A tryptophan lies on one of this target's helices, its broad indole ring offering a binder both a flat face to rest against and a hydrogen bond donor. The target is a DUF222 domain-containing protein from Mycobacteriales, and our binder is an antibody Fv. All the structures and binding outcomes here come from computation, and none has been measured.

Here is the target: MKLDLALRELHRSETSLGRRFRRVGERHQADHDVFHLCADLAGWSDDHVRRITEAGTSHGVRLADSPPRIGQVMSSVRKMASVALGRRPEPGLLLLADLRSVYLHAAAVSVDWELLAQGAQAARDTDLLELATQCHPETLRQMEWANTMLKELAPQVLTS

And here is the starting design: VH: QVQLVQSGAEVKKPGSSVKVSCKASGGSSRIYFDSWVRQAPGQGLEWMGRIVPRSGDTNYAQKFQGRVTITADKSTSTAYMELSSLRSEDTAVYYCARQYFDPRKRPANRGFEVWGQGTAVTVSS VL: DIQMTQSPSSLSASVGDRVTITCRASQSVYNLVSWYQQKPGKAPKLLIYAASNLESGVPSRFSGSGSGTDFTLTITSLQPEDFATYYCQQDLLGISTFGQGTKVEIK

A model of the two together, with the target as the first chain:
Amino acid sequence: MKLDLALRELHRSETSLGRRFRRVGERHQADHDVFHLCADLAGWSDDHVRRITEAGTSHGVRLADSPPRIGQVMSSVRKMASVALGRRPEPGLLLLADLRSVYLHAAAVSVDWELLAQGAQAARDTDLLELATQCHPETLRQMEWANTMLKELAPQVLTS
Amino acid sequence: QVQLVQSGAEVKKPGSSVKVSCKASGGSSRIYFDSWVRQAPGQGLEWMGRIVPRSGDTNYAQKFQGRVTITADKSTSTAYMELSSLRSEDTAVYYCARQYFDPRKRPANRGFEVWGQGTAVTVSS
Amino acid sequence: DIQMTQSPSSLSASVGDRVTITCRASQSVYNLVSWYQQKPGKAPKLLIYAASNLESGVPSRFSGSGSGTDFTLTITSLQPEDFATYYCQQDLLGISTFGQGTKVEIK
Repeated sequence: MKLDLALRELHRSETSLGRRFRRVGERHQADHDVFHLCADLAGWSDDHVRRITEAGTSHGVRLADSPPRIGQVMSSVRKMASVALGRRPEPGLLLLADLRSVYLHAAAVSVDWELLAQGAQAARDTDLLELATQCHPETLRQMEWANTMLKELAPQVLTS
Repeated sequence: QVQLVQSGAEVKKPGSSVKVSCKASGGSSRIYFDSWVRQAPGQGLEWMGRIVPRSGDTNYAQKFQGRVTITADKSTSTAYMELSSLRSEDTAVYYCARQYFDPRKRPANRGFEVWGQGTAVTVSS
Repeated sequence: DIQMTQSPSSLSASVGDRVTITCRASQSVYNLVSWYQQKPGKAPKLLIYAASNLESGVPSRFSGSGSGTDFTLTITSLQPEDFATYYCQQDLLGISTFGQGTKVEIK
């Protein structure tokens, strides 16, 4: 993977992660901890996107104006149609599914940070290596939060 | 502010176990992690393990795997560390320490912000 | 477990001196390093977190730097209350390790 491609993938995946966190918070507003924590964690991904965009500019890569891919648009429409048809699980099951989704997506972002870091190290690109060093730990913390919540909630939800 | 208050000093015989408690006063709805750190006389700090009280997840230093058990009781805001098969080299001061996860604060990766007063454990025949 | 190698193990300094303590991790720990001060008979006190961030109430003469494997604590003008033992600590993925400590003594 070329470093420009790695930055573009991180921009896309971090943007998606931020939106996923925000959506989870909105879906679970009655849970004040989930609502506020998801808003704050979405802010971390928003900050990462800004830093990735700045790094892209420094590397001659334009990231902020990328149009959506046709496949991504179709996937989003299908997810919205499924929700609109009332296939939502019970609130506890919905929260578990949402937590699973943000965990898995954050793990993918974590892999993308590792790929950028390894590529930056090999290219002796100290700016990109520093970017990954600062952002990757926050992605790991997003994963830890989701895992903690899954472990707290799953016993009751799955055995009720 | 949050304070961590530990149980009192203990004298134990080799081969026995000790269980030290750490009670938090002044609650918070934030997620937190509680670690146990010991310090033998004249020696440095040695991390033993951590618990995430909300989930019950634990992590232990390799040196203590199999001998240490860390638990938490959320209803009383109390963490416990139990060390089994005690030896004279387990003579130390045992600290609990708390680390908060607060995503509104940047950087979010914090150190051990709050420490208990320490519990002296003496292992002798 | 990740090893944290701290140096020097002790140093002698005078009030007003600049003091530098280093810590090396056996593998990258990103910026997940904290520094603590401990005085005899007391619990450790957090000084620096996330490699370079000053904990509330800690004097600005303390600073931290580094990332990856190499980290430094600096005291720019040593004061009498700064004679203590200092520890670095890594906290990657919920398994933590302390350095061996650096005792800062009066010359």

Numbering runs sequentially along each chain, without an antibody scheme. Binder residues carry VH or VL, and unmarked residues are the target's.

Our tryptophan is W44, and CDR-H3 gathers around it. The other contacting loops mostly follow a helical stretch from T133 to E152. Each round is compared with the best design so far, which we call the reference.

## Round 1: Three loops at once

We begin with VH I31F + VH R106K + VL N31G, which is expected to be a much weaker binder. In CDR-H3, VH R106 lies against W44 and forms salt bridges with D47 and E138. Lysine keeps only the bridge to D47. In CDR-H1, the phenylalanine retains W145 and adds T148, while the glycine in CDR-L1 grazes the target as the asparagine does. Losing arginine's flat, branching charged group is a plausible cause, but the three effects cannot be separated.

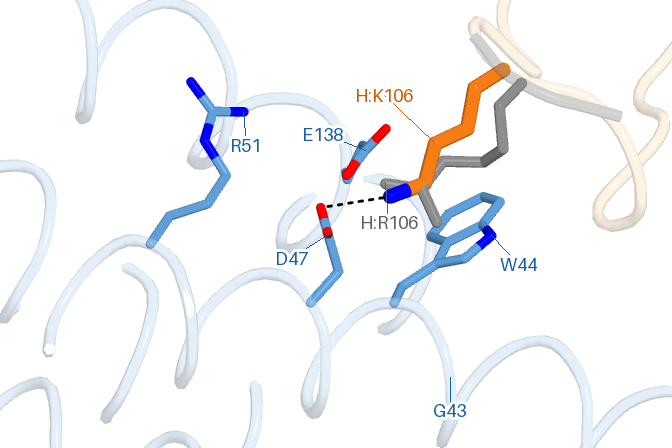
VH R106K is shown near W44, D47 and E138, with the old side chain gray, the new one orange and target residues blue. In every panel, a dashed line is a polar contact in that particular model; a bond that most other predictions lack is treated as absent in the text.

## Round 2: Proline at VH 106

VH R106P, on its own, is predicted to impair binding. Proline only brushes W44, D47 and E138, and both salt bridges disappear. We can infer that this aromatic and acidic patch suits a long, positive side chain, although proline may also constrain the loop.

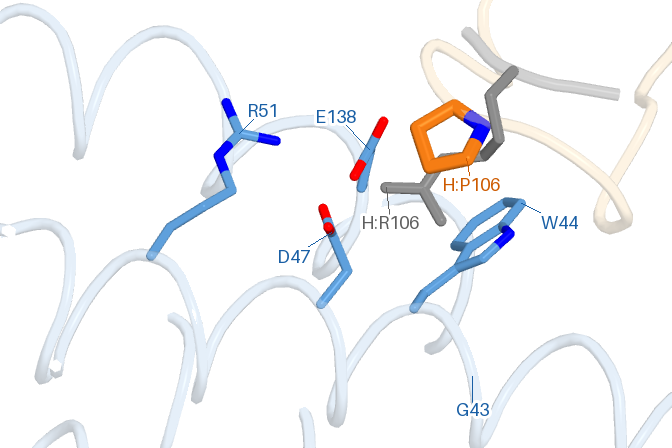
VH R106P is shown with target W44, D47 and E138.

## Round 3: Along CDR-H3

With VH P103F + VH A108E + VH N109Y, the design is far less likely to bind, by the model. In the reference, VH P103 nestles among L37, D40, L41 and W44, and its backbone hydrogen bonds to W44. VH A108 also touches that tryptophan, and VH N109 hydrogen bonds to R141. The variant cannot be placed reliably, so its contacts are unknown. Larger side chains may crowd a close fit.

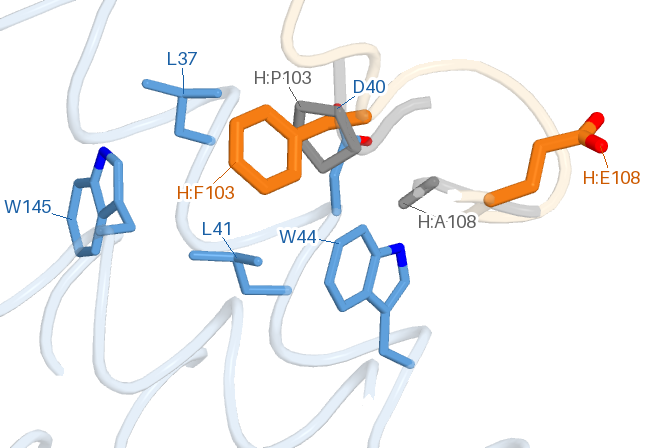
VH P103F + VH A108E appear with target L37, D40, L41 and W44.

## Round 4: Adding charges

VH S29D + VH I31R + VH P107K is predicted to be very damaging. Of the original residues, only VH I31 has a firm contact, against W145. VH P107 skims E138, and VH S29 has no lasting partner. No dependable pose emerges for the variant. Losing a hydrophobic contact or loosening CDR-H3 could each contribute.

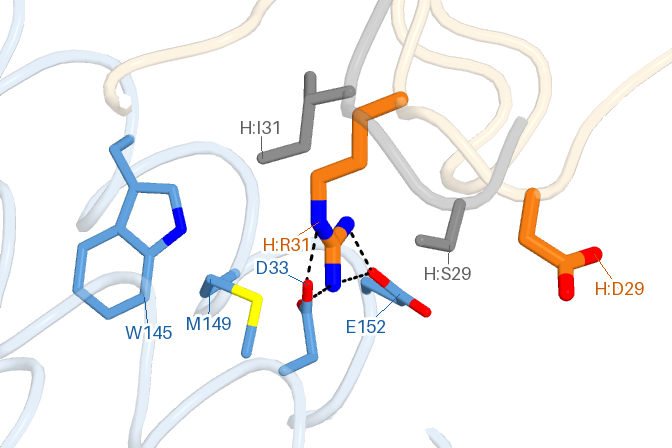
VH I31R + VH S29D appear with target D33, W145, M149 and E152.

## Round 5: Tyrosine at VH 54

Moving to CDR-H2, VH R54Y is predicted to impair binding severely. The arginine rests on T148 and forms a salt bridge with E152. Tyrosine cannot supply that charge, which may explain the result, though the variant's placement is too uncertain to show where the ring goes.

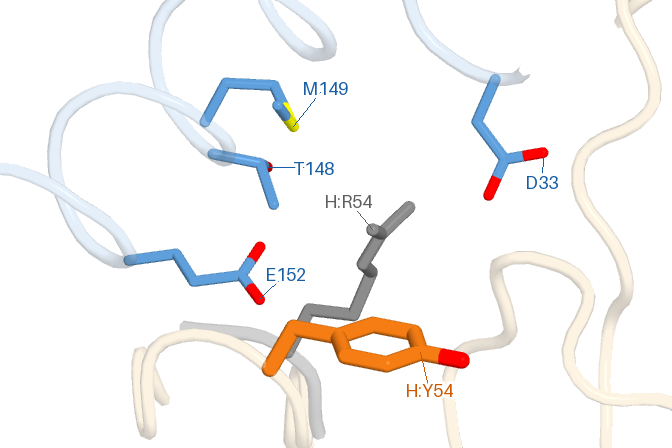
VH R54Y is shown with target D33, T148, M149 and E152.

## Round 6: Arginine at VH 29

VH S29R is predicted to be tolerated, leaving binding about the same. Neither side chain holds a steady contact from this CDR-H1 position, so the added charge apparently has little to act on. Our reference is still the starting design.

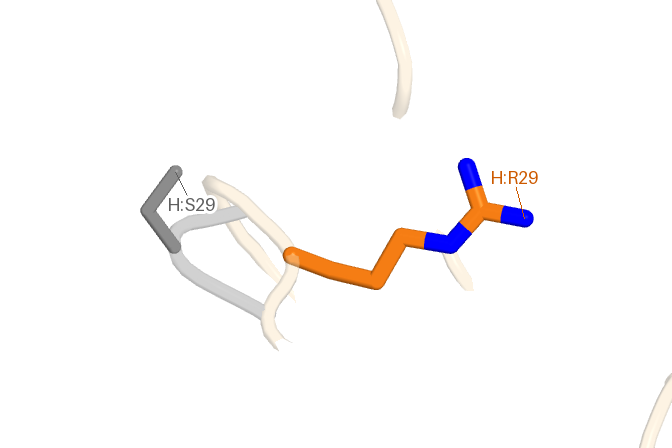
VH S29R is shown with the old binder laid onto the new pose and no target residue near enough to draw.

## Round 7: Tyrosine at VL 31

The VL N31Y variant is expected to be a stronger binder. Where asparagine only grazes T133 and P137, tyrosine settles against Q134 and P137, and neighbouring VL Y30 gains L140. Aromatic rings often sit well on proline, which is a likely reason for the gain. Meanwhile, VH F33 lets go of E144, VH S55 leaves T148, and VH N109 loses its hydrogen bond to R141. This design becomes the reference.

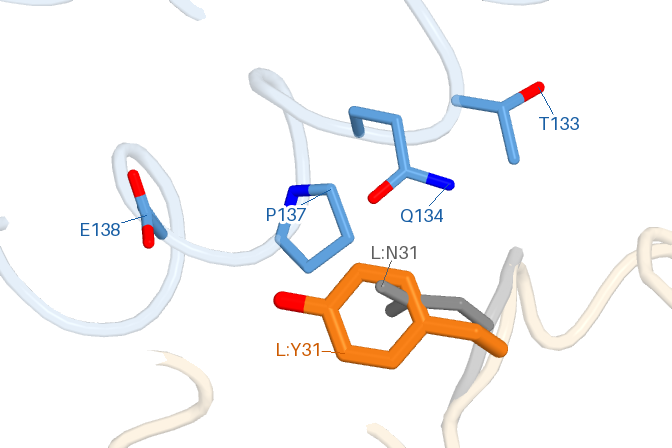
VL N31Y is shown with target T133, Q134, P137 and E138.

## Round 8: Leucine at VH 109

Back in CDR-H3, VH N109L is predicted to improve binding. Both side chains make only glancing contact with R141, so the local contacts do not explain it. Farther away, VH R54 trades its salt bridge with E152 for one with target D31, and VH D57 gains a hydrogen bond to T148. We carry the leucine forward alongside VL Y31.

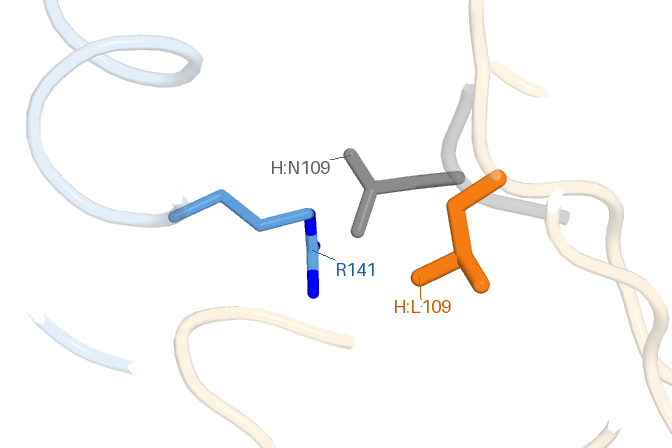
VH N109L is shown beside target R141.

## Round 9: Asparagine at VL 31

The reversal VL Y31N makes the design much less likely to bind, by the model. The packing against Q134 and P137 goes, and asparagine finds no steady partner. Several earlier VH contacts return, including the bridge from VH R54 to E152, but evidently do not compensate. Single substitutions in both directions now support the tyrosine, and it stays.

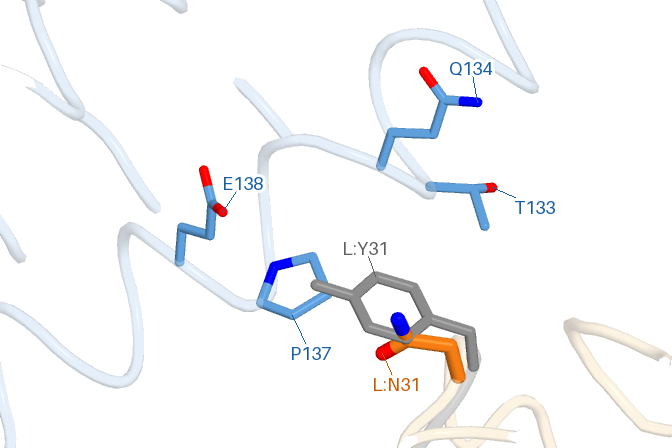
VL Y31N is shown with target T133, Q134, P137 and E138.

## Round 10: CDR-H2 with CDR-H3

VH R54Q + VH F101V + VH L109F is predicted to be highly damaging. Glutamine gives up the salt bridges that VH R54 now makes with target D31 and D33. VH F101 lies against W44 and R141, whereas the smaller valine scarcely reaches R141. The new VH F109 does pack against P137, E138 and R141, so gaining contacts at one position is no guarantee. The lost charge and lost ring are both suspects, and the reference stands.

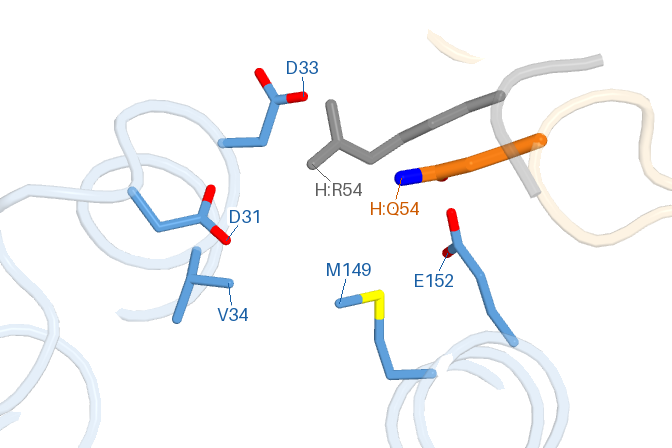
VH R54Q is shown with target D31, D33 and E152.

## Round 11: Both CDR3 loops

VH Q99E + VH L109N + VL L92Y is predicted to be advantageous. VH Q99 has no steady partner, but glutamate, similar in size and negatively charged, forms a salt bridge with R141. The restored VH N109 and VH F33 also rest against R141, and VH I31 picks up W145 and T148. At VL 92, tyrosine only skims L140, as leucine does.

Pairing R141 with an acid is an attractive explanation, particularly with the positive VH R50 nearby, but no variant isolates it. All three substitutions enter the reference.

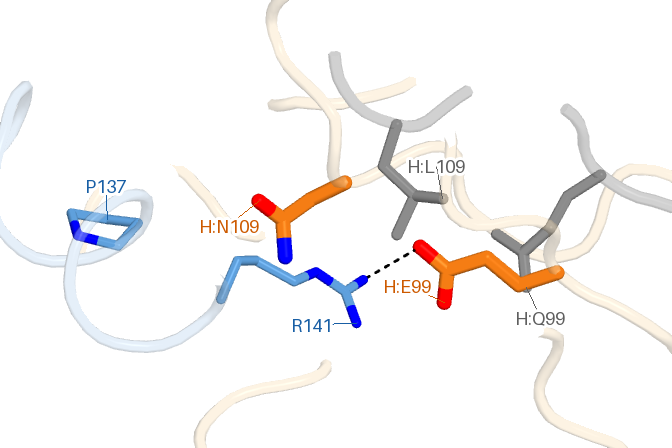
VH L109N + VH Q99E appear with target P137 and R141.

## Round 12: Across both chains

VH R54Q + VH F101Y + VL Y30H is expected to be a far weaker binder. In the reference, VH R54 again pairs with E152, and VH F101 touches W44, R141 and W145. VL Y30 hydrogen bonds to E114 and H136 while lying against T133, H136 and P137. The variant has no trustworthy pose, so we cannot say which of these contacts survive or which substitution matters most.

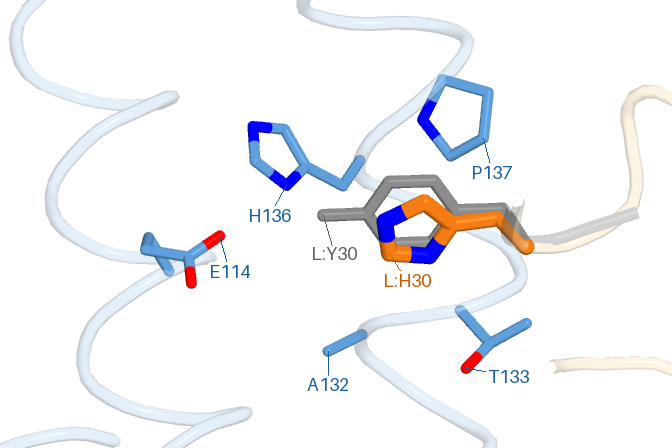
VL Y30H is shown near target E114, T133, H136 and P137, with the variant laid onto the earlier design's pose.

## Round 13: Serine at VL 30

VL Y30S alone is predicted to impair binding sharply. Serine touches T133 and hydrogen bonds to its backbone, but the contacts with E114, H136 and P137 are gone. CDR-H3 also loses some packing against D47 and R141. This position seems to need tyrosine's combination of a broad ring and a far-reaching hydroxyl, and the reference keeps it.

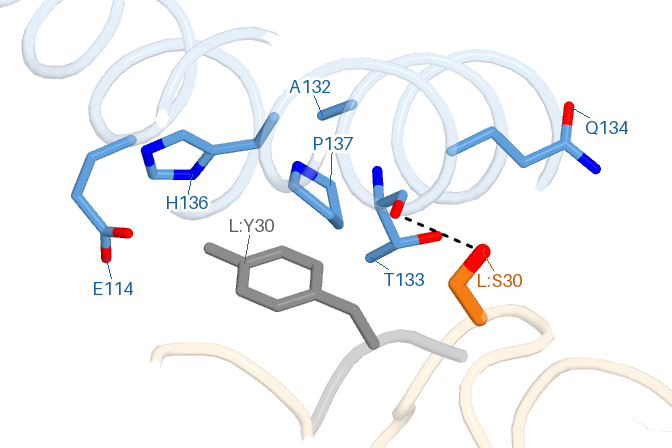
VL Y30S is shown with target E114, T133, H136 and P137.

## Round 14: Tyrosine at VH 55

By the model, VH S55Y is much less likely to bind. The serine in CDR-H2 fits against T148 and K151, while tyrosine spreads over W145, T148, M149 and E152. Other contacts rearrange: VH F33 leaves R141 and E144 for W145, and VH I31 loses T148. The bulky ring may win its own contacts by displacing its neighbours, and it is not carried forward.

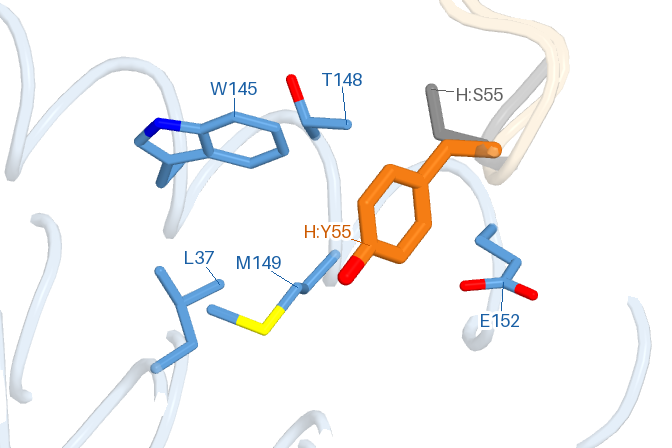
VH S55Y is shown near target W145, T148, M149 and E152, with the old binder laid onto the new pose.

## The resulting design

The best design overall comes from round 11 and is expected to be a far stronger binder than the start, with a confidently modelled interface. It carries VH Q99E + VL N31Y + VL L92Y, with VH 109 back at its original asparagine.

Here is its sequence: VH: QVQLVQSGAEVKKPGSSVKVSCKASGGSSRIYFDSWVRQAPGQGLEWMGRIVPRSGDTNYAQKFQGRVTITADKSTSTAYMELSSLRSEDTAVYYCAREYFDPRKRPANRGFEVWGQGTAVTVSS VL: DIQMTQSPSSLSASVGDRVTITCRASQSVYYLVSWYQQKPGKAPKLLIYAASNLESGVPSRFSGSGSGTDFTLTITSLQPEDFATYYCQQDYLGISTFGQGTKVEIK

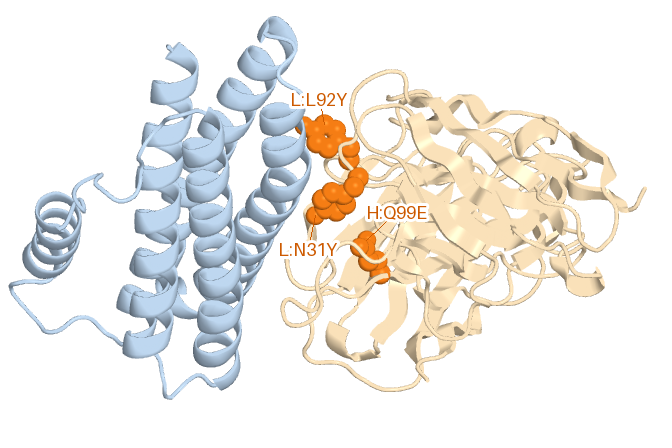
The whole complex is shown with the target pale blue, the binder pale orange and the side chains that differ from the start as orange spheres.

So what does this target want? Around W44, the predictions favor the original CDR-H3 arrangement, especially an arginine at VH 106 reaching both D47 and E138. Aromatic VH F101 and compact VH P103 and VH A108 complete that fit, though they are only ever changed in combinations.

Around P137, they favor two tyrosines: VL Y30 for packing and hydrogen bonds, and VL Y31 for packing. Farther along the helix, they favor complementary charges, with VH R54 facing E152 and, less certainly, VH E99 facing R141.

The predictions argue against replacing the arginines at VH 54 and VH 106, shrinking either CDR-L1 tyrosine, or putting a bulky ring where the small VH S55 sits.